A minibinder against a DUF2199 protein, swap by swap

A phenylalanine in the target's C-terminal helix is the landmark of this site, offering an aromatic surface beside an exposed strand edge. The target is a DUF2199 domain-containing protein from Bacteroidota, possibly a single domain of it, and the binder has 86 residues. All structures and changes in binding described here are computed, and none has been checked by experiment.

Target sequence: MKYLCSICGKEHEEWPAIAWTSPTSYNELTDVEKNTCGELSEDYCIIRYPDQTDYFIRAVLIQDVTDNCQNLDYGVWVSLSEKSFEDYRQRHNTHEDREATYFGYLNTIPPEYDFINGIKTNVVVSNGINRPEVIPHQSDQDQIPFIQDYFNGITTQEALNRIKQFDSK

Starting binder: MFELKDGMILIPEPGGIGYILTFSEEDAEDAEEELKKAGVDYELSIIEDEDIVLYIYRFEANENVKHLKDKASNKKGNMILVFRDF

In silico complex, binder last:
Amino acid sequence: MKYLCSICGKEHEEWPAIAWTSPTSYNELTDVEKNTCGELSEDYCIIRYPDQTDYFIRAVLIQDVTDNCQNLDYGVWVSLSEKSFEDYRQRHNTHEDREATYFGYLNTIPPEYDFINGIKTNVVVSNGINRPEVIPHQSDQDQIPFIQDYFNGITTQEALNRIKQFDSK
Amino acid sequence: MFELKDGMILIPEPGGIGYILTFSEEDAEDAEEELKKAGVDYELSIIEDEDIVLYIYRFEANENVKHLKDKASNKKGNMILVFRDF
């Protein structure tokens, strides 16, 4: 779908987003564990361990691209507390149009980075229809290149390099 | 016969907006031939920077493109490429 770009004034196509179909924690389960302990849908994931239950939602992390009209969107997964998860699920099911902000841990690691799962984030819901936006806590920026890139931005060349990872030649 | 090993194919229900993304002119030519066979009007956008080029076909899907659904086999683990309304 084309749109009139407010920065350059031209109609142009957009490059795709990069999305993960499941949280890292879900992918680490064996097939047996997925069948017995895991629930995964397009928007939700629940993992029922013997001594705890983890809750995940699908969300969007928006990577700023400093030299382009378009950002690079990531479809990611974040863990939430049970309370936040149930609040979000109710809002999503009823299309409630009230804003909310949750705390969550990022449960997706893009392959160009080498960080440990569990980056602290704010998870912002603007309405009950759109997926929430994930914003890493800036306080961890100095230690984590992923967070540095989030706040500083990347180039168009880097964005296209990341999309080109799907080209095996 | 047609298969896109590297790229993305998104085919909605007829009347919706479909996409094919390729990383090479050769694959783009193959995809274009399939769209012409299906009788769909399409728009091609080329996004390039230095050594990287994306060929993106946008079209209104009809019944004749349904067989293209899932002809892209280039999942990278649990990662996928998606367009806009995701």

The binder's fifth strand pairs with the target's strand at Ala17 and Ala19, while nearby side chains cover the target helix that carries Leu160, Ile163 and Phe166. Every swap is in the binder, and each mutant is compared with the template, the leading design at that point.

Met79Asp sharply decreases predicted affinity. In the binder's fifth strand, methionine lies against the target's Trp20, Pro111 and Phe166, whereas aspartate only grazes target Asn27. A short, charged side chain probably cannot cover this nonpolar patch and is costly to strip of water. The starting design remains the template.

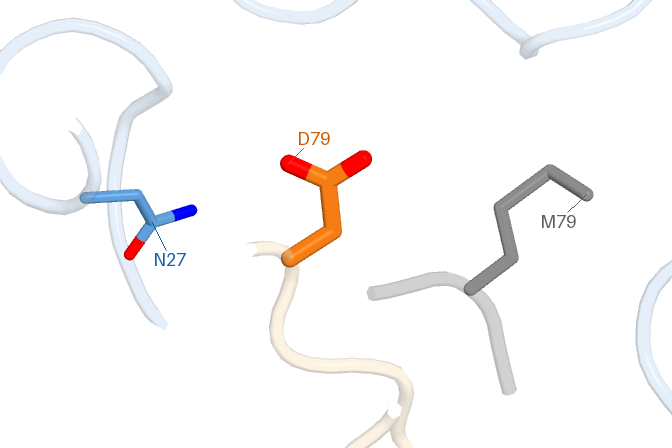
Met79Asp near target Asn27, with the old binder overlaid on the new pose, the old side chain gray, the new one orange and target residues blue. Only one of the repeated predictions is pictured each time, with dashes for its possible hydrogen bonds; only those that persist from model to model count as bonds in the text.

With Ile47Tyr/Ile52Phe/Asn78Leu, predicted binding is greatly reduced. Tyrosine, in the third strand, retains contact with target Trp15 and Leu160 and adds hydrogen bonds to target Glu13 and Gln70. Phenylalanine, in the fourth, keeps target Leu160 and Lys164 but loses Asn161. The loop leucine gives up the hydrogen bonds to target Thr21 and Ser22, including those made by the backbone. That disruption may matter, though the three swaps cannot be separated, and all are discarded.

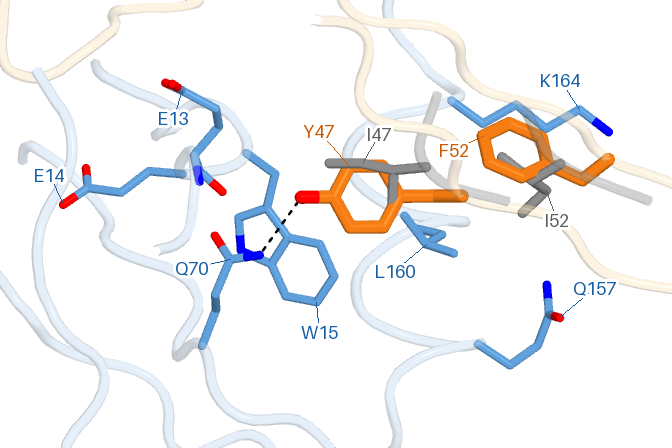
Ile47Tyr and Ile52Phe amid target residues including Glu13, Trp15, Gln70, Leu160 and Lys164.

Asp49Phe leaves predicted binding essentially unchanged. This third-strand position touches target Gln157 as aspartate, and the ring extends its reach to Thr156 and Leu160. Meanwhile binder Leu54 loses target Leu160, so one nonpolar contact may simply replace another. The template stays.

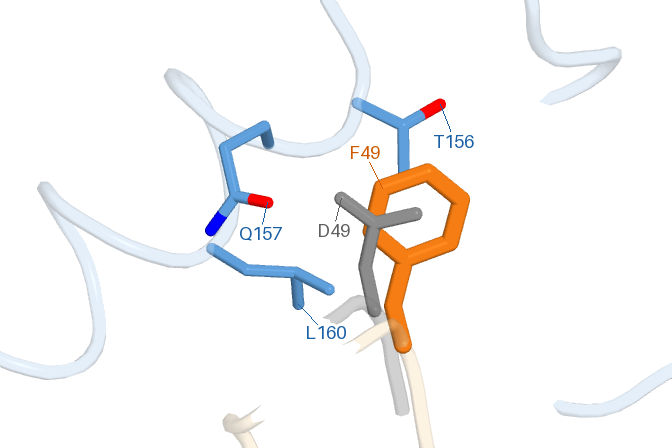
Asp49Phe beside target Thr156, Gln157 and Leu160.

Predicted affinity increases with Leu54Ala. The fourth-strand leucine rests on target Leu160 and Ile163, while alanine just brushes Leu160. Elsewhere, binder Ile9 gains target Phe166 and Asp167, the backbone of binder Gly7 bonds to target Ser168, and binder Asp6 no longer crowds the like-charged target Asp167. Removing the branched leucine may let the surfaces settle together differently. This mutant becomes the template.

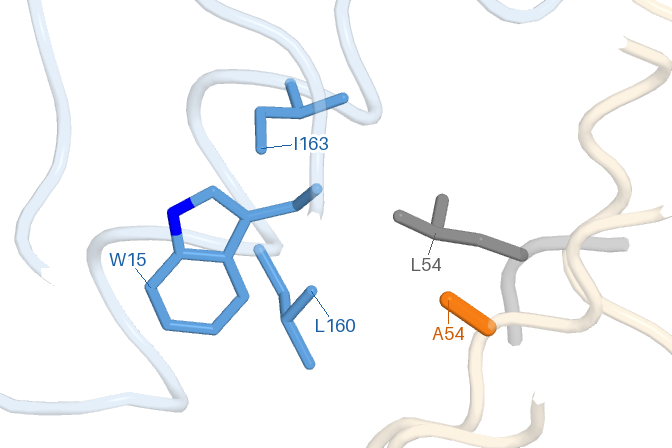
Leu54Ala with target Trp15, Leu160 and Ile163.

Ile9Leu/Ile80Ala/Val82Met brings a large drop in predicted affinity. In the first strand, leucine loses isoleucine's hold on target Phe166 and Asp167. Both fifth-strand positions keep their backbone pairing, but alanine gives up side-chain contact with target Ala19 and Thr21, while methionine picks up Ala19. The pairing alone seems insufficient without nonpolar cover around it, although no single swap can be blamed. None is kept.

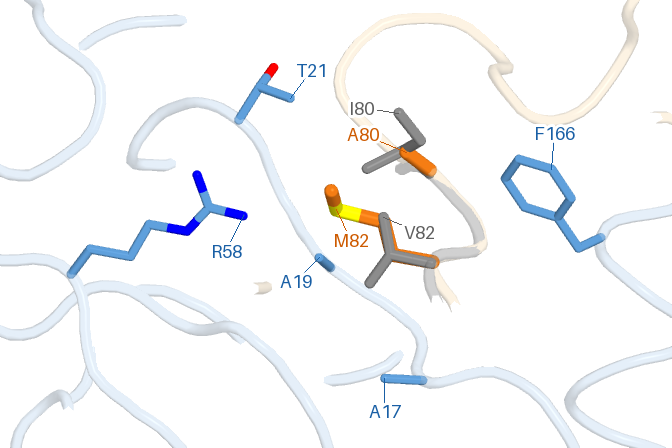
Ile80Ala and Val82Met near target Ala17, Ala19, Thr21, Arg58 and Phe166.

For Asp49His/Ala61Leu/Lys75Arg, predicted binding is improved. Histidine touches target Thr156 as well as Gln157 and removes a negative charge near target Asp67. Of the two loop positions, 61 has no lasting target contact before or after, and Arg75 skims target Thr21 and Phe166 where lysine skimmed only Phe166. Charge relief may help, but phenylalanine also removed that charge without benefit, so the source of the gain is uncertain. All three swaps enter the template.

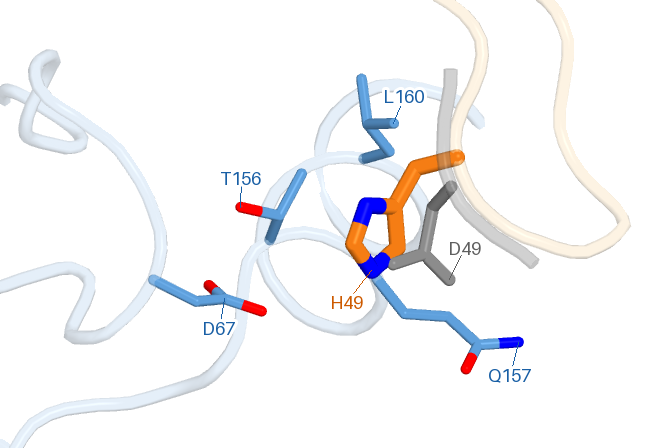
Asp49His with target Asp67, Thr156, Gln157 and Leu160.

Phe86Leu makes no clear difference to predicted binding. At the binder's C terminus, leucine covers the same target residues as the ring, Ala17, Val60 and Asp73, and its backbone adds a hydrogen bond to target Arg131. This patch apparently accepts aliphatic as well as aromatic bulk. The template keeps phenylalanine.

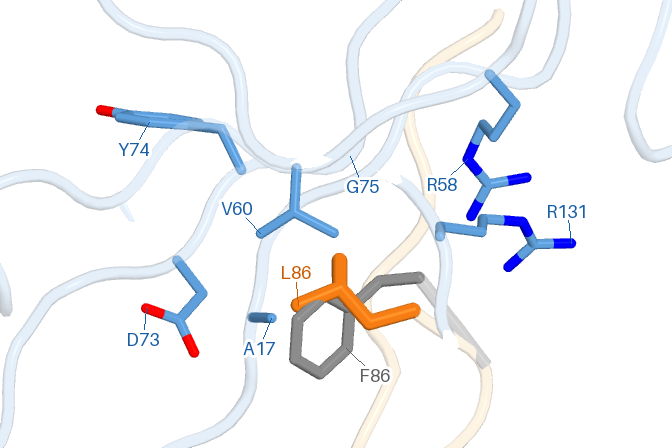
Phe86Leu among target residues including Ala17, Val60, Asp73 and Arg131.

Predicted affinity decreases steeply with Arg58Gln/Lys76Arg/Leu81Tyr. Glutamine, in the fourth strand, still touches target Met1. The loop arginine trades lysine's contact with target Gln165 and Phe166 for hydrogen bonds to the Phe166 backbone and Ser168. Tyrosine, in the fifth strand, keeps leucine's target partners Pro16, Ile163 and Phe166 and bonds to the backbone of Ile163 and Asp167. Its extra bulk might displace neighbors, since binder Gly7 and Ile9 lose contacts, but the swaps are not tested separately. The mutant is dropped.

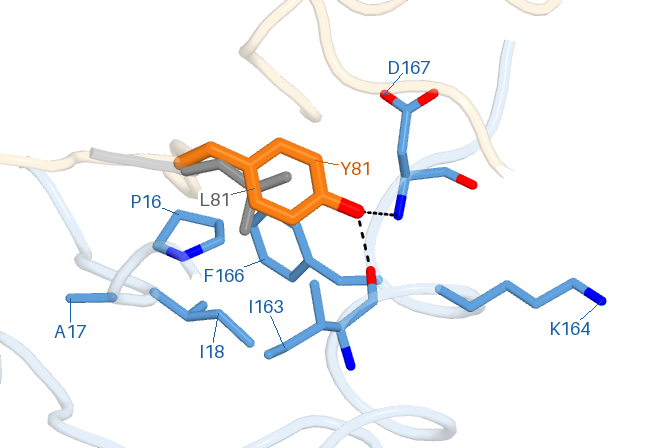
Leu81Tyr surrounded by target residues including Pro16, Ile163, Phe166 and Asp167.

Ala54Met holds predicted affinity about level. Alanine makes no persistent target contact in this template, and methionine reaches target Ile163. Small size therefore seems not to be essential here, and a flexible, unbranched chain may fit where leucine fits less comfortably. Alanine stays.

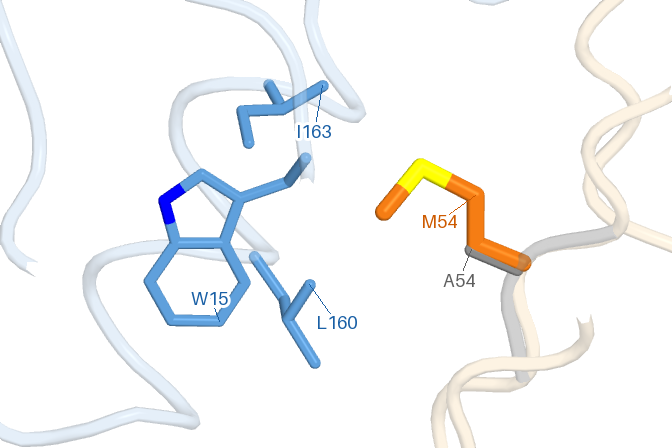
Ala54Met near target Trp15, Leu160 and Ile163.

With Gly7Ser/Ile52Leu/Ile80Val, predicted binding is reduced. The loop serine loses glycine's backbone bond to target Ser168 and only brushes Asp167. Leu52 keeps target Leu160 but exchanges Asn161 for Lys164, while Val80 preserves isoleucine's contacts. Glycine can adopt backbone angles that other residues resist, which may matter in this loop, though the leucine could equally contribute. The template is retained.

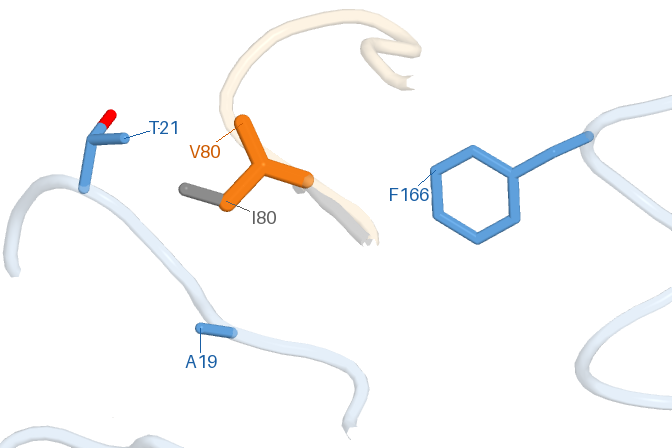
Ile80Val with target Ala19, Thr21 and Phe166.

Asp6Glu has little effect on predicted affinity. The loop aspartate lightly touches target Ser168 and Lys169, and the longer glutamate leans against Lys169. Such flexible, charged side chains at the rim probably gain little from meeting. The swap is not carried forward.

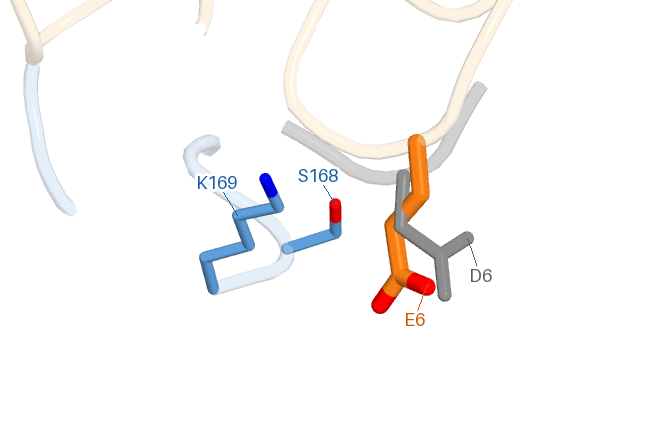
Asp6Glu beside target Ser168 and Lys169.

Predicted binding is about the same with Ile80Val alone. Valine, another beta-branched residue suited to strands, maintains the backbone pairing with target Ala19 and the side-chain contact with Ala19 and Thr21. This suggests that the earlier triple mutant suffered from Gly7Ser, Ile52Leu or their combination. Isoleucine remains in the template.

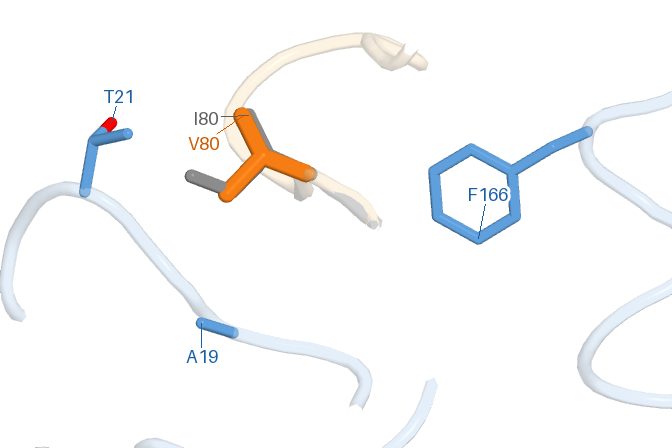
Ile80Val on its own, next to target Ala19, Thr21 and Phe166.

Phe23Lys greatly decreases predicted affinity. From a binder loop, the ring lies across target Ile163, Lys164 and Asp167. Lysine keeps only Lys164, bonding to its backbone, and the salt bridge between binder Asp27 and target Lys169 disappears. A broad nonpolar face probably suits the end of this helix better than a thin chain that brings positive charge near the target's lysines. Phenylalanine is kept.

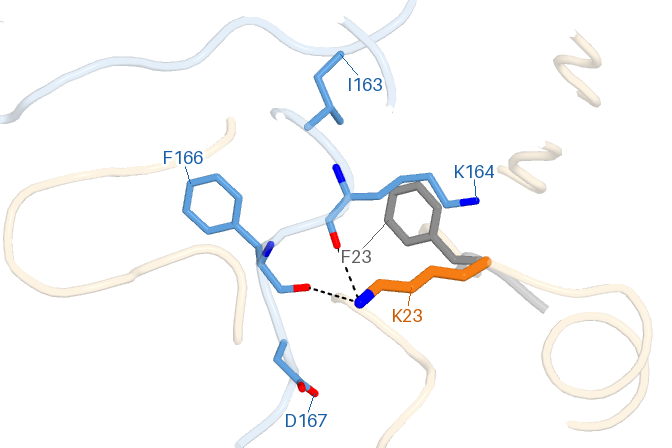
Phe23Lys near target Ile163, Lys164, Phe166 and Asp167.

Asn78Gly leaves predicted affinity roughly where it was. In the template, this loop residue bonds to target Thr21 through its backbone, and glycine does the same. The side chain thus appears dispensable, provided those bonds survive, which they did not in the leucine-containing mutant. The template is unaltered.

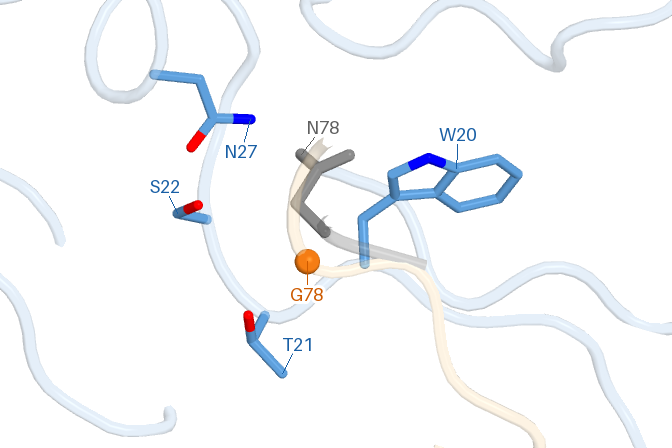
Asn78Gly alongside target Trp20, Thr21, Ser22 and Asn27.

After Lys76Asn, predicted binding is effectively unchanged. The loop lysine rests against target Gln165 and Phe166, while asparagine makes no regular target contact. Neighboring binder Arg75 now settles on target Phe166 and may compensate. Lysine stays in place.

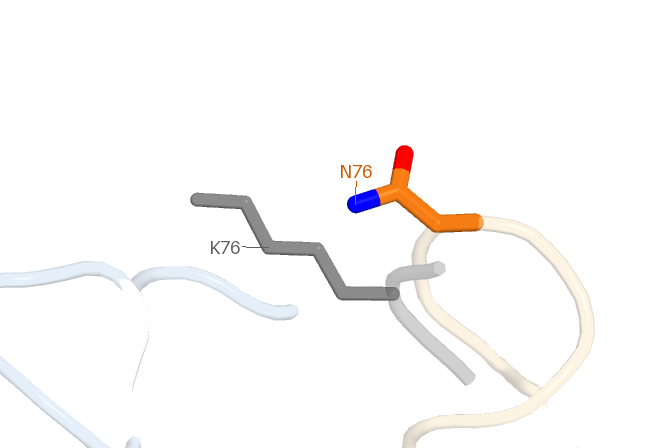
Lys76Asn, with the old binder overlaid on the new pose and no target residue near enough to be drawn.

Gly7Glu/Ile47Phe/Phe86Asn decreases predicted affinity. Glutamate touches target Lys169 but loses glycine's bond to Ser168. Phe47 keeps target Trp15 and Leu160 and adds Glu14. Asn86 leaves target Ala17, Val60 and Asp73 for Asn130. Uncovering that partly nonpolar patch is a plausible cost, as is replacing the glycine, but their shares are unknown. These swaps are set aside.

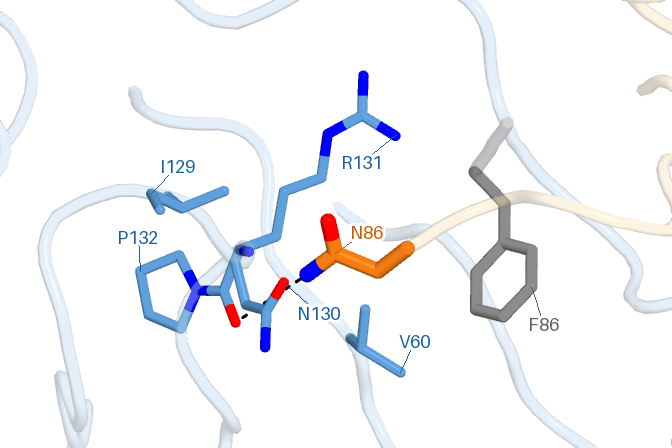
Phe86Asn, with the old binder overlaid on the new pose, near target Val60, Ile129, Asn130, Arg131 and Pro132.

The best design overall carries Asp49His/Leu54Ala/Ala61Leu/Lys75Arg. Its predicted binding is greatly improved over the start, and its interface is modelled with confidence.

Final binder: MFELKDGMILIPEPGGIGYILTFSEEDAEDAEEELKKAGVDYELSIIEHEDIVAYIYRFELNENVKHLKDKASNRKGNMILVFRDF

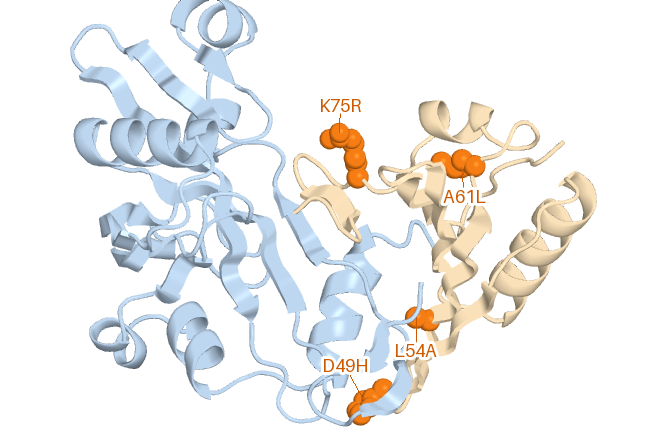
The final complex, with the target pale blue, the binder pale orange and the side chains that differ from the start as orange spheres.

The predictions favor a binder that pairs its backbone with target Ala17, Ala19 and Thr21 and surrounds that seam with nonpolar side chains. The clearest preferences are for methionine at binder position 79, against target Trp20, Pro111 and Phe166, and phenylalanine at 23, by target Ile163. The charged replacements tried at both are strongly disfavored. Binder position 80 accepts isoleucine or valine, 86 accepts phenylalanine or leucine, and 54 favors alanine or methionine over leucine.

Evidence from combined swaps is less certain, but it supports keeping the binder's Gly7, Ile9, Ile47, Ile52 and Leu81, and retaining His49 together with Leu61 and Arg75. Binder positions 6, 76 and 78 allow some freedom. The changes to avoid are those that put charge on the nonpolar patches, leave them uncovered or disturb the backbone pairing, since new hydrogen bonds elsewhere do not make up for such losses in these models.